Client: The target is a gamma-glutamylcyclotransferase family protein from Phycisphaerales.

Target sequence: MKTRLFVYGTLKSDQSNHHRMAGQTFIGKARTTPDYRLFEVEGRFDSLGKYPALVKLPYPDVDGPGVSVEGEIWDVDQDCLAMLNAYEDLDSGEYVIKPISIMEIADSIKVYGYLYNWSVVGMRDSGQTWSL

Starting minibinder: SLSDIYTEEQIEKIRKLLKEAPDEALDYMIEKAKEFAKNNGYSDEETEELLKKVEENPEYAAHRFLYPPAV

Modelled complex:
């Protein structure tokens, strides 16, 4: 069983964590529907650096319009998905895995992604694309 | 914030302990949080609250020193 996963941070091709996608199938570049926002999280410790937070509108304390966030869709097997979920530390609740609405893909075709689940008050808006 | 408690040198040692001796990392974090509280004049109640925050999610704290979210 394969899961379609939308990635928008360092799991993307040519990014620092892409090796965690080894052996999985690239489907293509994609972008969300224009009801998302992308924020920059300042890591709690300097060793964490900065990382992206994708939210779907409406979202608490986020005003203004959404944007289409750019990323990639990959088909990942169940072993890879389990490893990625553990790596992202879903038990903490900072990210949750949920269906993502993708431009030009029918909602009946499920694509999942890691949505940020904490407050984004005070965070910098990163626009449509994450890169450091 | 917990990142405000530790110096850059202490953060580097926590990072090494998480890789080499993870059981010792939490002990070191608690020890240095106690020193911070003492050096900054924390009351007993303030110190207890700080240590509770350090201990509340030890797996989360340890993971978040080494493994930034990738998403």
């Amino acid at each position: 069983m394969k899961t379609r996963l939308f990635v928008y941070g360092t799991l993307k091709s040519d990014q620092s964590n892409h090796h965690r996608m080894a052996g999985q199938t690239f489907i293509g570049k994609a972008r969300t529907t224009p009801d998302y926002r992308l924020f920059e999280v300042e890591g709690r410790f300097d060793s964490l650096g900065k990382y992206p937070a994708l939210v779907k509108l409406p979202y608490p304390d986020v005003d203004g319009p959404g944007v289409s966030v750019e990323g990639e869709i990959w088909d990942v097997d169940q072993d890879c998905l389990a490893m990625l979920n553990a790596y992202e530390d879903l038990d903490s609740g900072e990210y949750v895995i949920k269906p993502i609405s993708i431009m030009e893909i029918a909602d009946s075709i499920k694509v999942y992604g890691y949505l940020y689940n904490w407050s984004v008050v005070g965070m910098r808006d990163s626009g449509q694309t994450w890169s450091l | 914030s917990l990142s405000d408690i530790y110096t850059e040198e202490q953060i580097e040692k926590i990072r090494k302990l998480l890789k080499e001796a993870p059981d010792e990392a939490l002990d070191y974090m608690i020890e240095k949080a106690k020193e911070f509280a003492k050096n900054n004049g924390y009351s007993d109640e303030e110190t207890e609250e700080l240590l509770k925050k350090v201990e509340e999610n030890p797996e989360y704290a340890a993971h978040r020193f080494l493994y930034p979210p990738a998403v």

Consultant: All structures and binding effects here are computed predictions, so experiments might show something different.

Client: Might the P69A, A70V, V71T variant be expected to bind the target more poorly?

Consultant: Yes, poorer binding is expected. These substitutions alter the binder's C-terminal tail, but neither version settles into a reliable pose, so contacts cannot explain the decline. The starting sequence remains the working design.

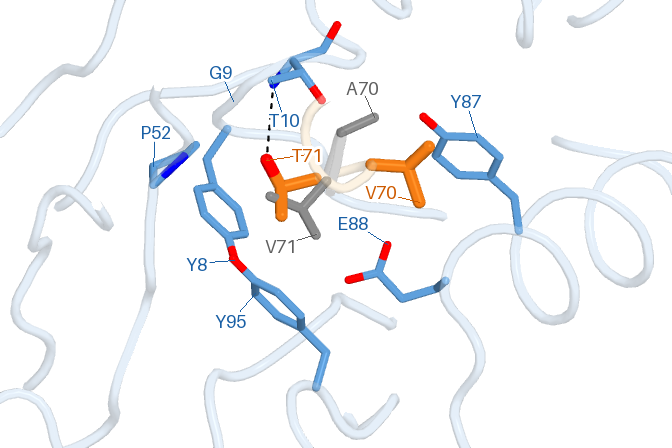
V71T and A70V near target Tyr8, Thr10, Glu88 and Tyr95, with old side chains gray, new ones orange and target residues blue. Throughout, dashed lines are the polar contacts of just the one model drawn; a bond that most other predictions lack is treated as absent in the text.

Client: Is N57D likely to strengthen binding?

Consultant: Yes, likely. The binder now has a credible pose, although Asp57 sits in a loop with no lasting target contact. The benefit may be indirect, perhaps through the binder's fold or charge. This becomes the working design.

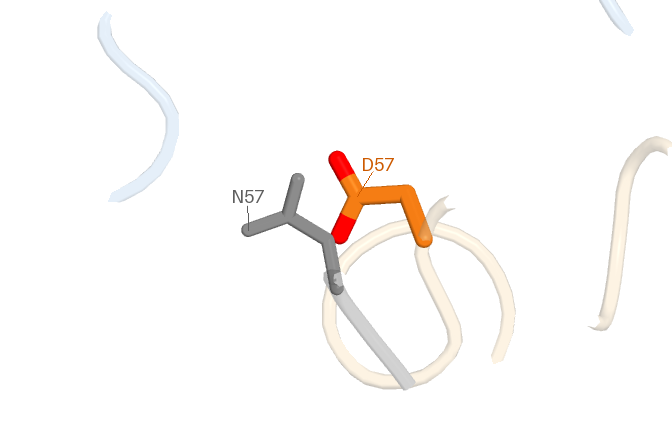
N57D, with no target residue close enough to draw.

Client: Does P69M confer improved recognition of the target?

Consultant: No, predicted recognition worsens. Pro69 in the binder's tail rests against target Tyr51 and Tyr95, and with methionine the pose becomes uncertain. Proline's rigidity may help position the tail in this design, so Pro69 stays.

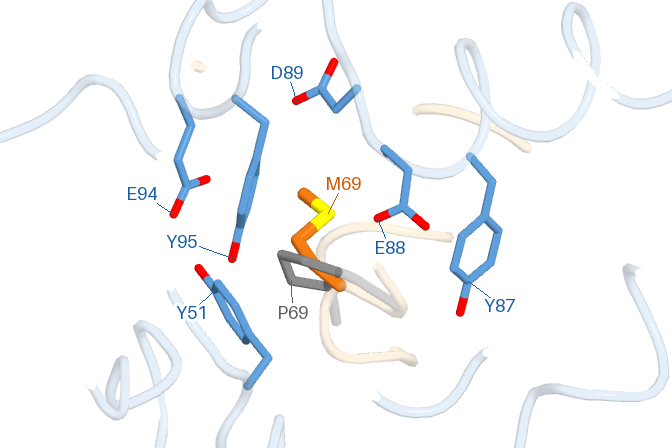
P69M near target Tyr51, Glu88 and Tyr95.

Client: Characterise the effect of A25V, Y28R and P69M together on binding.

Consultant: Favourable: modelled binding improves. In the binder's second helix, Ala25 and Tyr28 had no stable target contacts. Val25 and Arg28 both lie against target Phe45, and Arg28 hydrogen-bonds to the backbone of target Arg44. Met69 keeps proline's tyrosine contacts and adds target Glu88.

The pose also shifts: binder Lys53 leaves target Arg44 and Phe45, while binder Ile5 and Tyr6 reach target Tyr87. Since P69M alone was unfavourable, the helix substitutions may provide a setting that suits it, though their contributions cannot be separated. All three enter the working design.

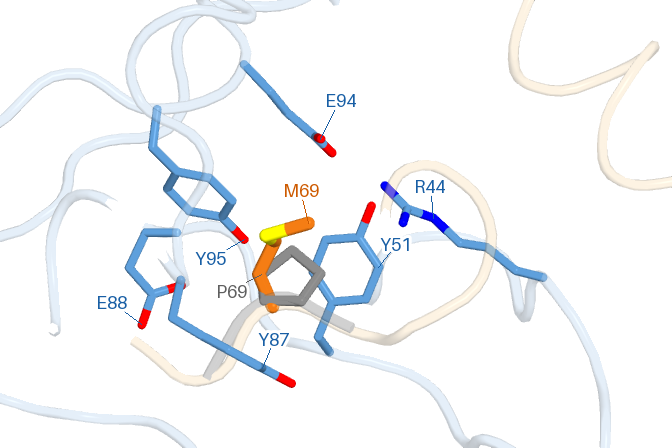
P69M near target Tyr51, Glu88 and Tyr95.

Client: Which direction does affinity move with V25L, F65I and L66A?

Consultant: Sharply downward, in the prediction, and no dependable pose remains. Binder Val25 had contacted target Phe45. In the fourth helix, Leu66 only grazed target Arg44 and Leu48, and Phe65 had no persistent target contact. Reshaping these hydrophobic residues might disturb the binder's own packing, but no single substitution can be blamed. None is kept.

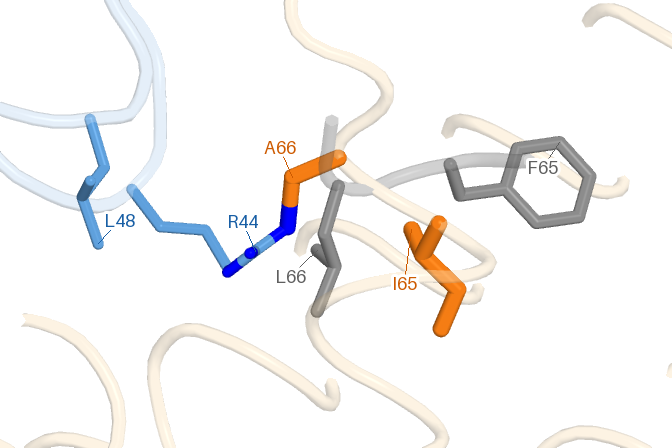
L66A and F65I near target Arg44 and Leu48.

Client: Is binding diminished in the N39W variant?

Consultant: Yes, predicted binding is diminished. Both side chains at this second-helix position lie against target Trp118, so the larger ring finds no new partner. Binder Glu35 loses its contact with Trp118, suggesting crowding, and a new hydrogen bond from binder Arg64's backbone to target Arg44 apparently does not compensate. Asn39 stays.

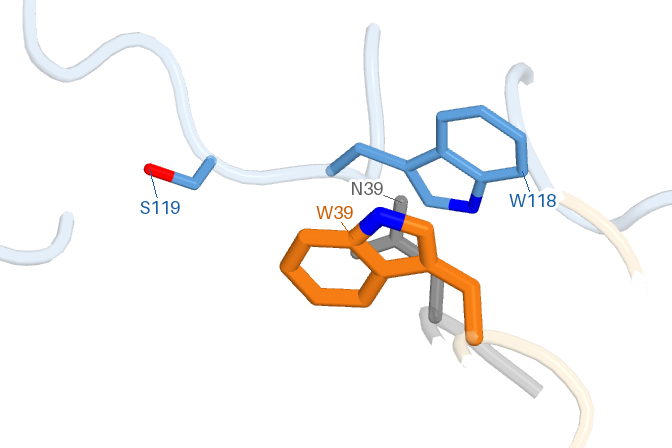
N39W beside target Trp118 and Ser119.

Client: Might the R64Q variant be expected to bind more poorly?

Consultant: Yes, it should bind more poorly. Arg64, in the binder's fourth helix, forms a salt bridge with target Asp89. Glutamine is shorter and uncharged and hardly reaches that aspartate, so losing the charge pair is the likely cause. Arg64 is retained.

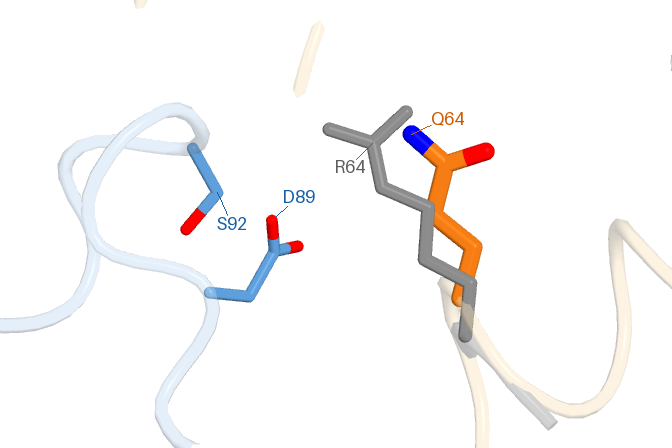
R64Q near target Asp89 and Ser92.

Client: Is F65M likely to strengthen binding?

Consultant: No, it probably weakens it greatly, leaving no trustworthy pose. Binder Phe65 has no steady hold on the target, so contacts do not explain this. Its ring may brace the binder just ahead of the tail, which would also fit the decline in the design containing F65I. Phe65 stays.

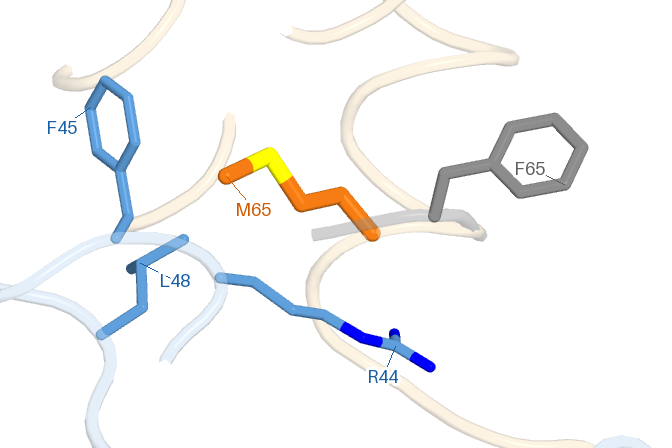
F65M laid onto the earlier design's pose, near target Arg44, Phe45 and Leu48.

Client: Does Y67K confer improved recognition?

Consultant: Yes, predicted recognition improves greatly. Tyr67, at the start of the binder's tail, leaned on target Leu48. Lysine instead lies against target Tyr87 and hydrogen-bonds to its backbone, a job suited to a flexible chain ending in a donor.

Elsewhere, binder Lys32 gains a salt bridge with target Glu94 and contact with Trp118, and binder Leu66 settles against target Arg44. Binder Arg28 loses its hydrogen bond to Arg44, and binder Pro68 leaves target Gly49. The gain may therefore reflect a wider reseating. Lys67 joins the working design.

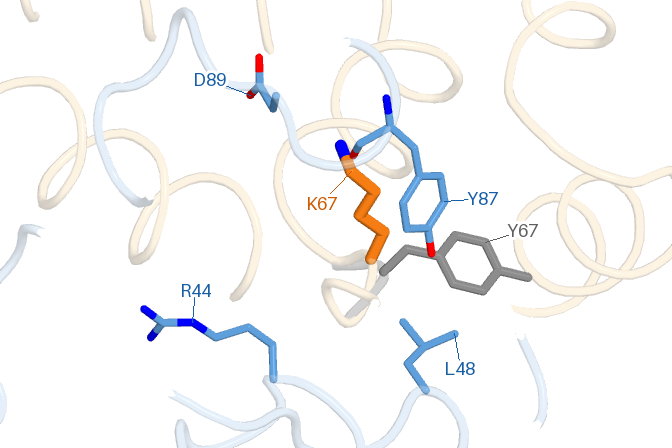
Y67K among target Arg44, Leu48, Tyr87 and Asp89.

Client: Characterise the effect of F36M on binding.

Consultant: Favourable: computed binding improves. This second-helix residue contacts target Ser92 and Trp118 as either phenylalanine or methionine, but the flexible methionine may fit more comfortably. Binder Arg28 also regains its hydrogen bond to the target's Arg44 backbone. Met36 is carried forward.

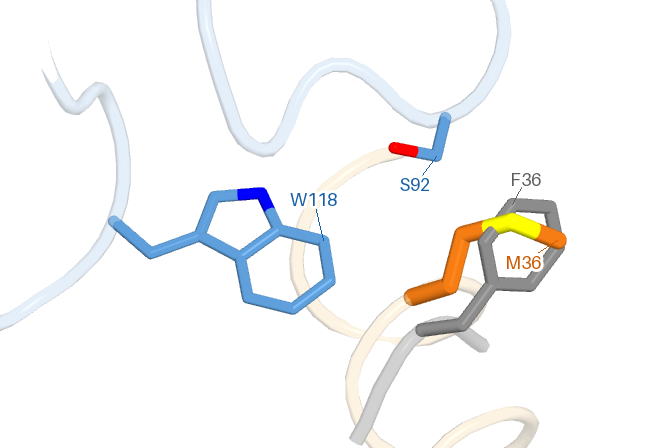
F36M beside target Ser92 and Trp118.

Client: Which direction does affinity move with R28K?

Consultant: Essentially nowhere; predicted affinity stays put. Lysine keeps the binder's packing against target Arg44 and Phe45 but drops the hydrogen bond. That suggests the long side chain matters more than the bond, which therefore probably does not explain the F36M gain. The working design keeps Arg28.

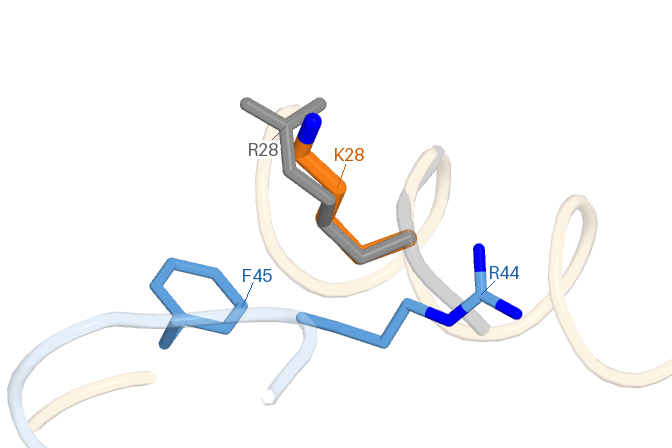
R28K beside target Arg44 and Phe45.

Client: Is binding diminished in the E24I variant?

Consultant: No, it is expected to be about the same. Glutamate and isoleucine both touch target Phe45 from the binder's second helix. The glutamate's carbon atoms may already supply what packing is available here. Glu24 stays.

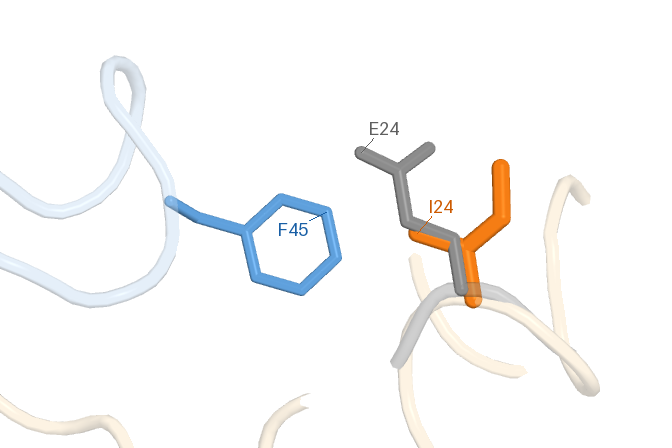
E24I beside target Phe45.

Client: Might the M69P variant be expected to bind more poorly?

Consultant: Yes, poorer binding is expected. Proline still meets target Tyr51 and Tyr95 but loses Glu88. Binder Pro68 regains target Gly49 yet loses its backbone hydrogen bond to target Tyr87, and binder Val71 stops packing against Glu88. Methionine thus appears to seat the tail better in this design, despite being unfavourable in the earlier setting. It is retained.

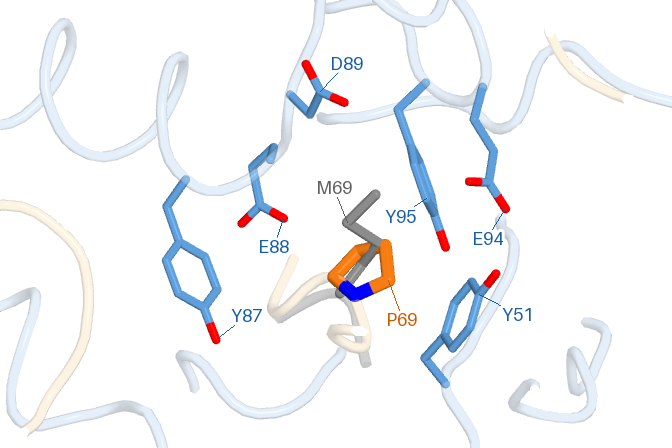
M69P near target Tyr51, Tyr87, Glu88 and Tyr95.

Client: Is N40S likely to strengthen binding?

Consultant: No, it is probably neutral. Asn40, in the binder's second helix, hydrogen-bonds to the backbone of target Ser92, which the shorter serine only brushes. That bond seems to add little, perhaps because water can replace it. Asn40 remains.

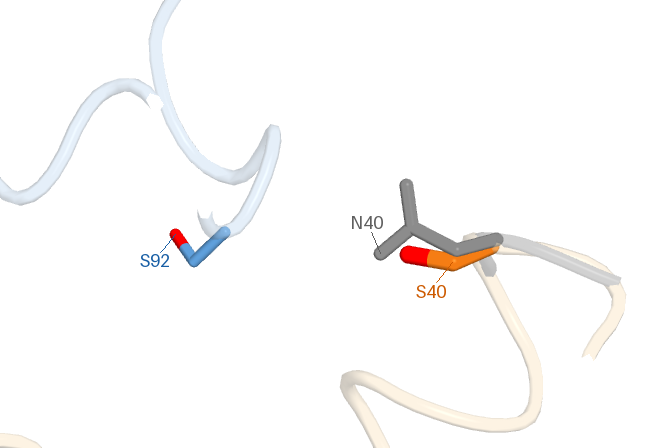
N40S beside target Ser92.

Client: Does E31D confer improved recognition?

Consultant: No; predicted recognition is essentially unaffected. Aspartate preserves the salt bridge from the binder's second helix to target Arg44, whose flexible side chain can presumably accommodate either acid. The working design keeps Glu31.

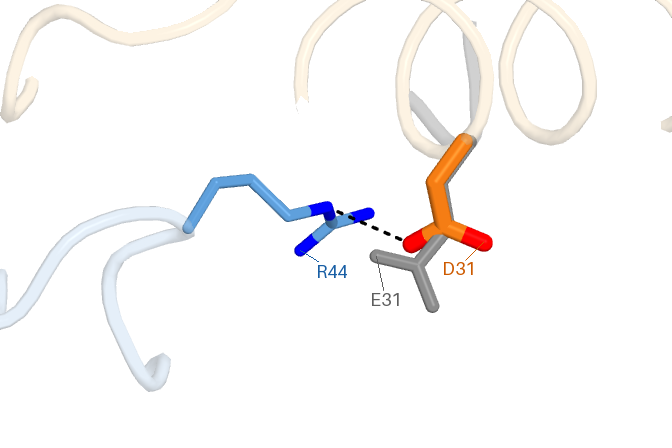
E31D beside target Arg44.

Client: Characterise the effect of E31R, A70F and V71Q together.

Consultant: Strongly unfavourable: modelled binding suffers badly. Binder Arg31 loses the salt bridge and puts a positive charge near target Arg44. In the tail, Ala70 fitted against target Leu11, Asn17 and Tyr87, with its backbone hydrogen-bonded to Thr10 and Glu88. Phe70 reaches further, to target Arg20, Met83 and Leu84, but gives up those bonds.

Binder Val71 nestled among target Tyr8, Pro52, Glu88, Tyr95 and Tyr114, with backbone bonds to Tyr8 and Glu88. Gln71 bonds instead to the target's Gly9 to Leu11 backbone and to Tyr95. Binder Gln10 also loses its hydrogen bonds to target Arg20 and Tyr87. Bulkier residues may push the tail out of register, though their effect cannot be separated from the charge reversal. None is kept.

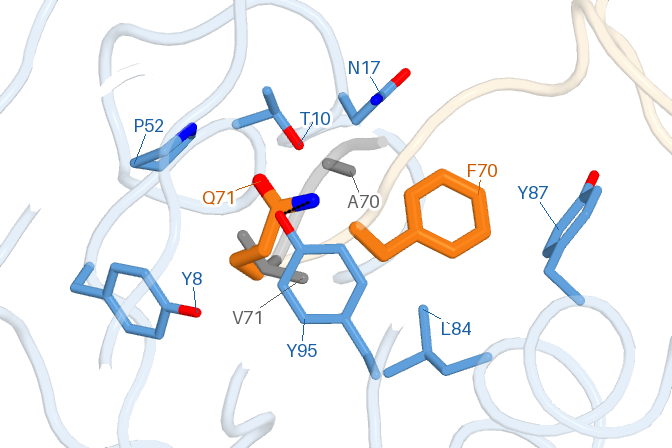
V71Q and A70F among target Tyr8, Thr10, Asn17, Pro52, Tyr87 and Tyr95.

Client: Which direction does affinity move with M36N?

Consultant: Steeply downward, according to the prediction. Binder Asn36 still touches target Trp118 but loses Ser92. Phenylalanine and methionine both span those residues, so a short polar side chain probably fills the space poorly. Met36 stays.

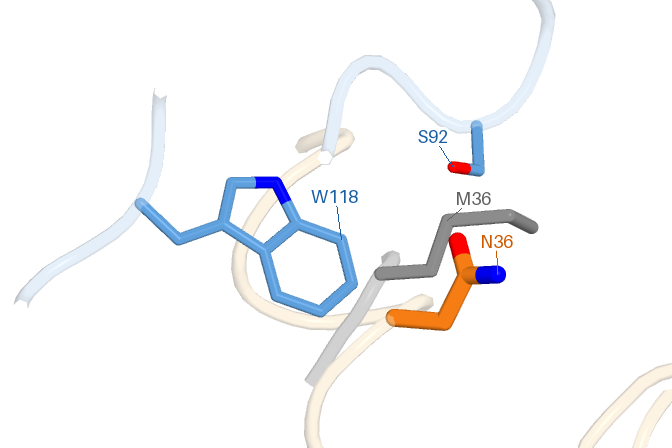
M36N beside target Ser92 and Trp118.

Client: Which design is best overall?

Consultant: The one carrying A25V, Y28R, F36M, N57D, Y67K and P69M. It has a confidently modelled interface and is predicted to bind far better than the start.

Final sequence: SLSDIYTEEQIEKIRKLLKEAPDEVLDRMIEKAKEMAKNNGYSDEETEELLKKVEEDPEYAAHRFLKPMAV

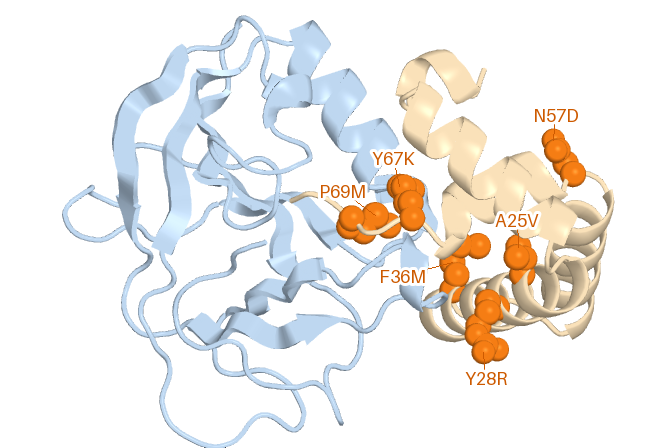
The final complex, with the target pale blue, the binder pale orange and side chains that differ from the start as orange spheres.

Client: What does this target want from a binder?

Consultant: The predictions favour a closely seated tail: lysine at 67 for target Tyr87, methionine at 69 against Tyr51, Glu88 and Tyr95, and probably compact residues at 70 and 71 with their backbone bonded to the target. Just before the tail, they favour arginine at 64 for target Asp89 and phenylalanine at 65, apparently for internal support.

The binder's second helix supplies the other main surface. Val25 and a long side chain at 28 cover target Phe45, either acid at 31 pairs with Arg44, Lys32 meets Glu94, and a flexible hydrophobic residue at 36 spans Ser92 and Trp118. Positions 24 and 40 tolerate the changes tried. Away from the interface, Asp57 is favoured.

The predictions argue against tryptophan at 39, a short polar residue at 36, removing the charge at 64 or replacing Phe65, and, less certainly, against enlarging the tail's tip or reversing the charge at 31.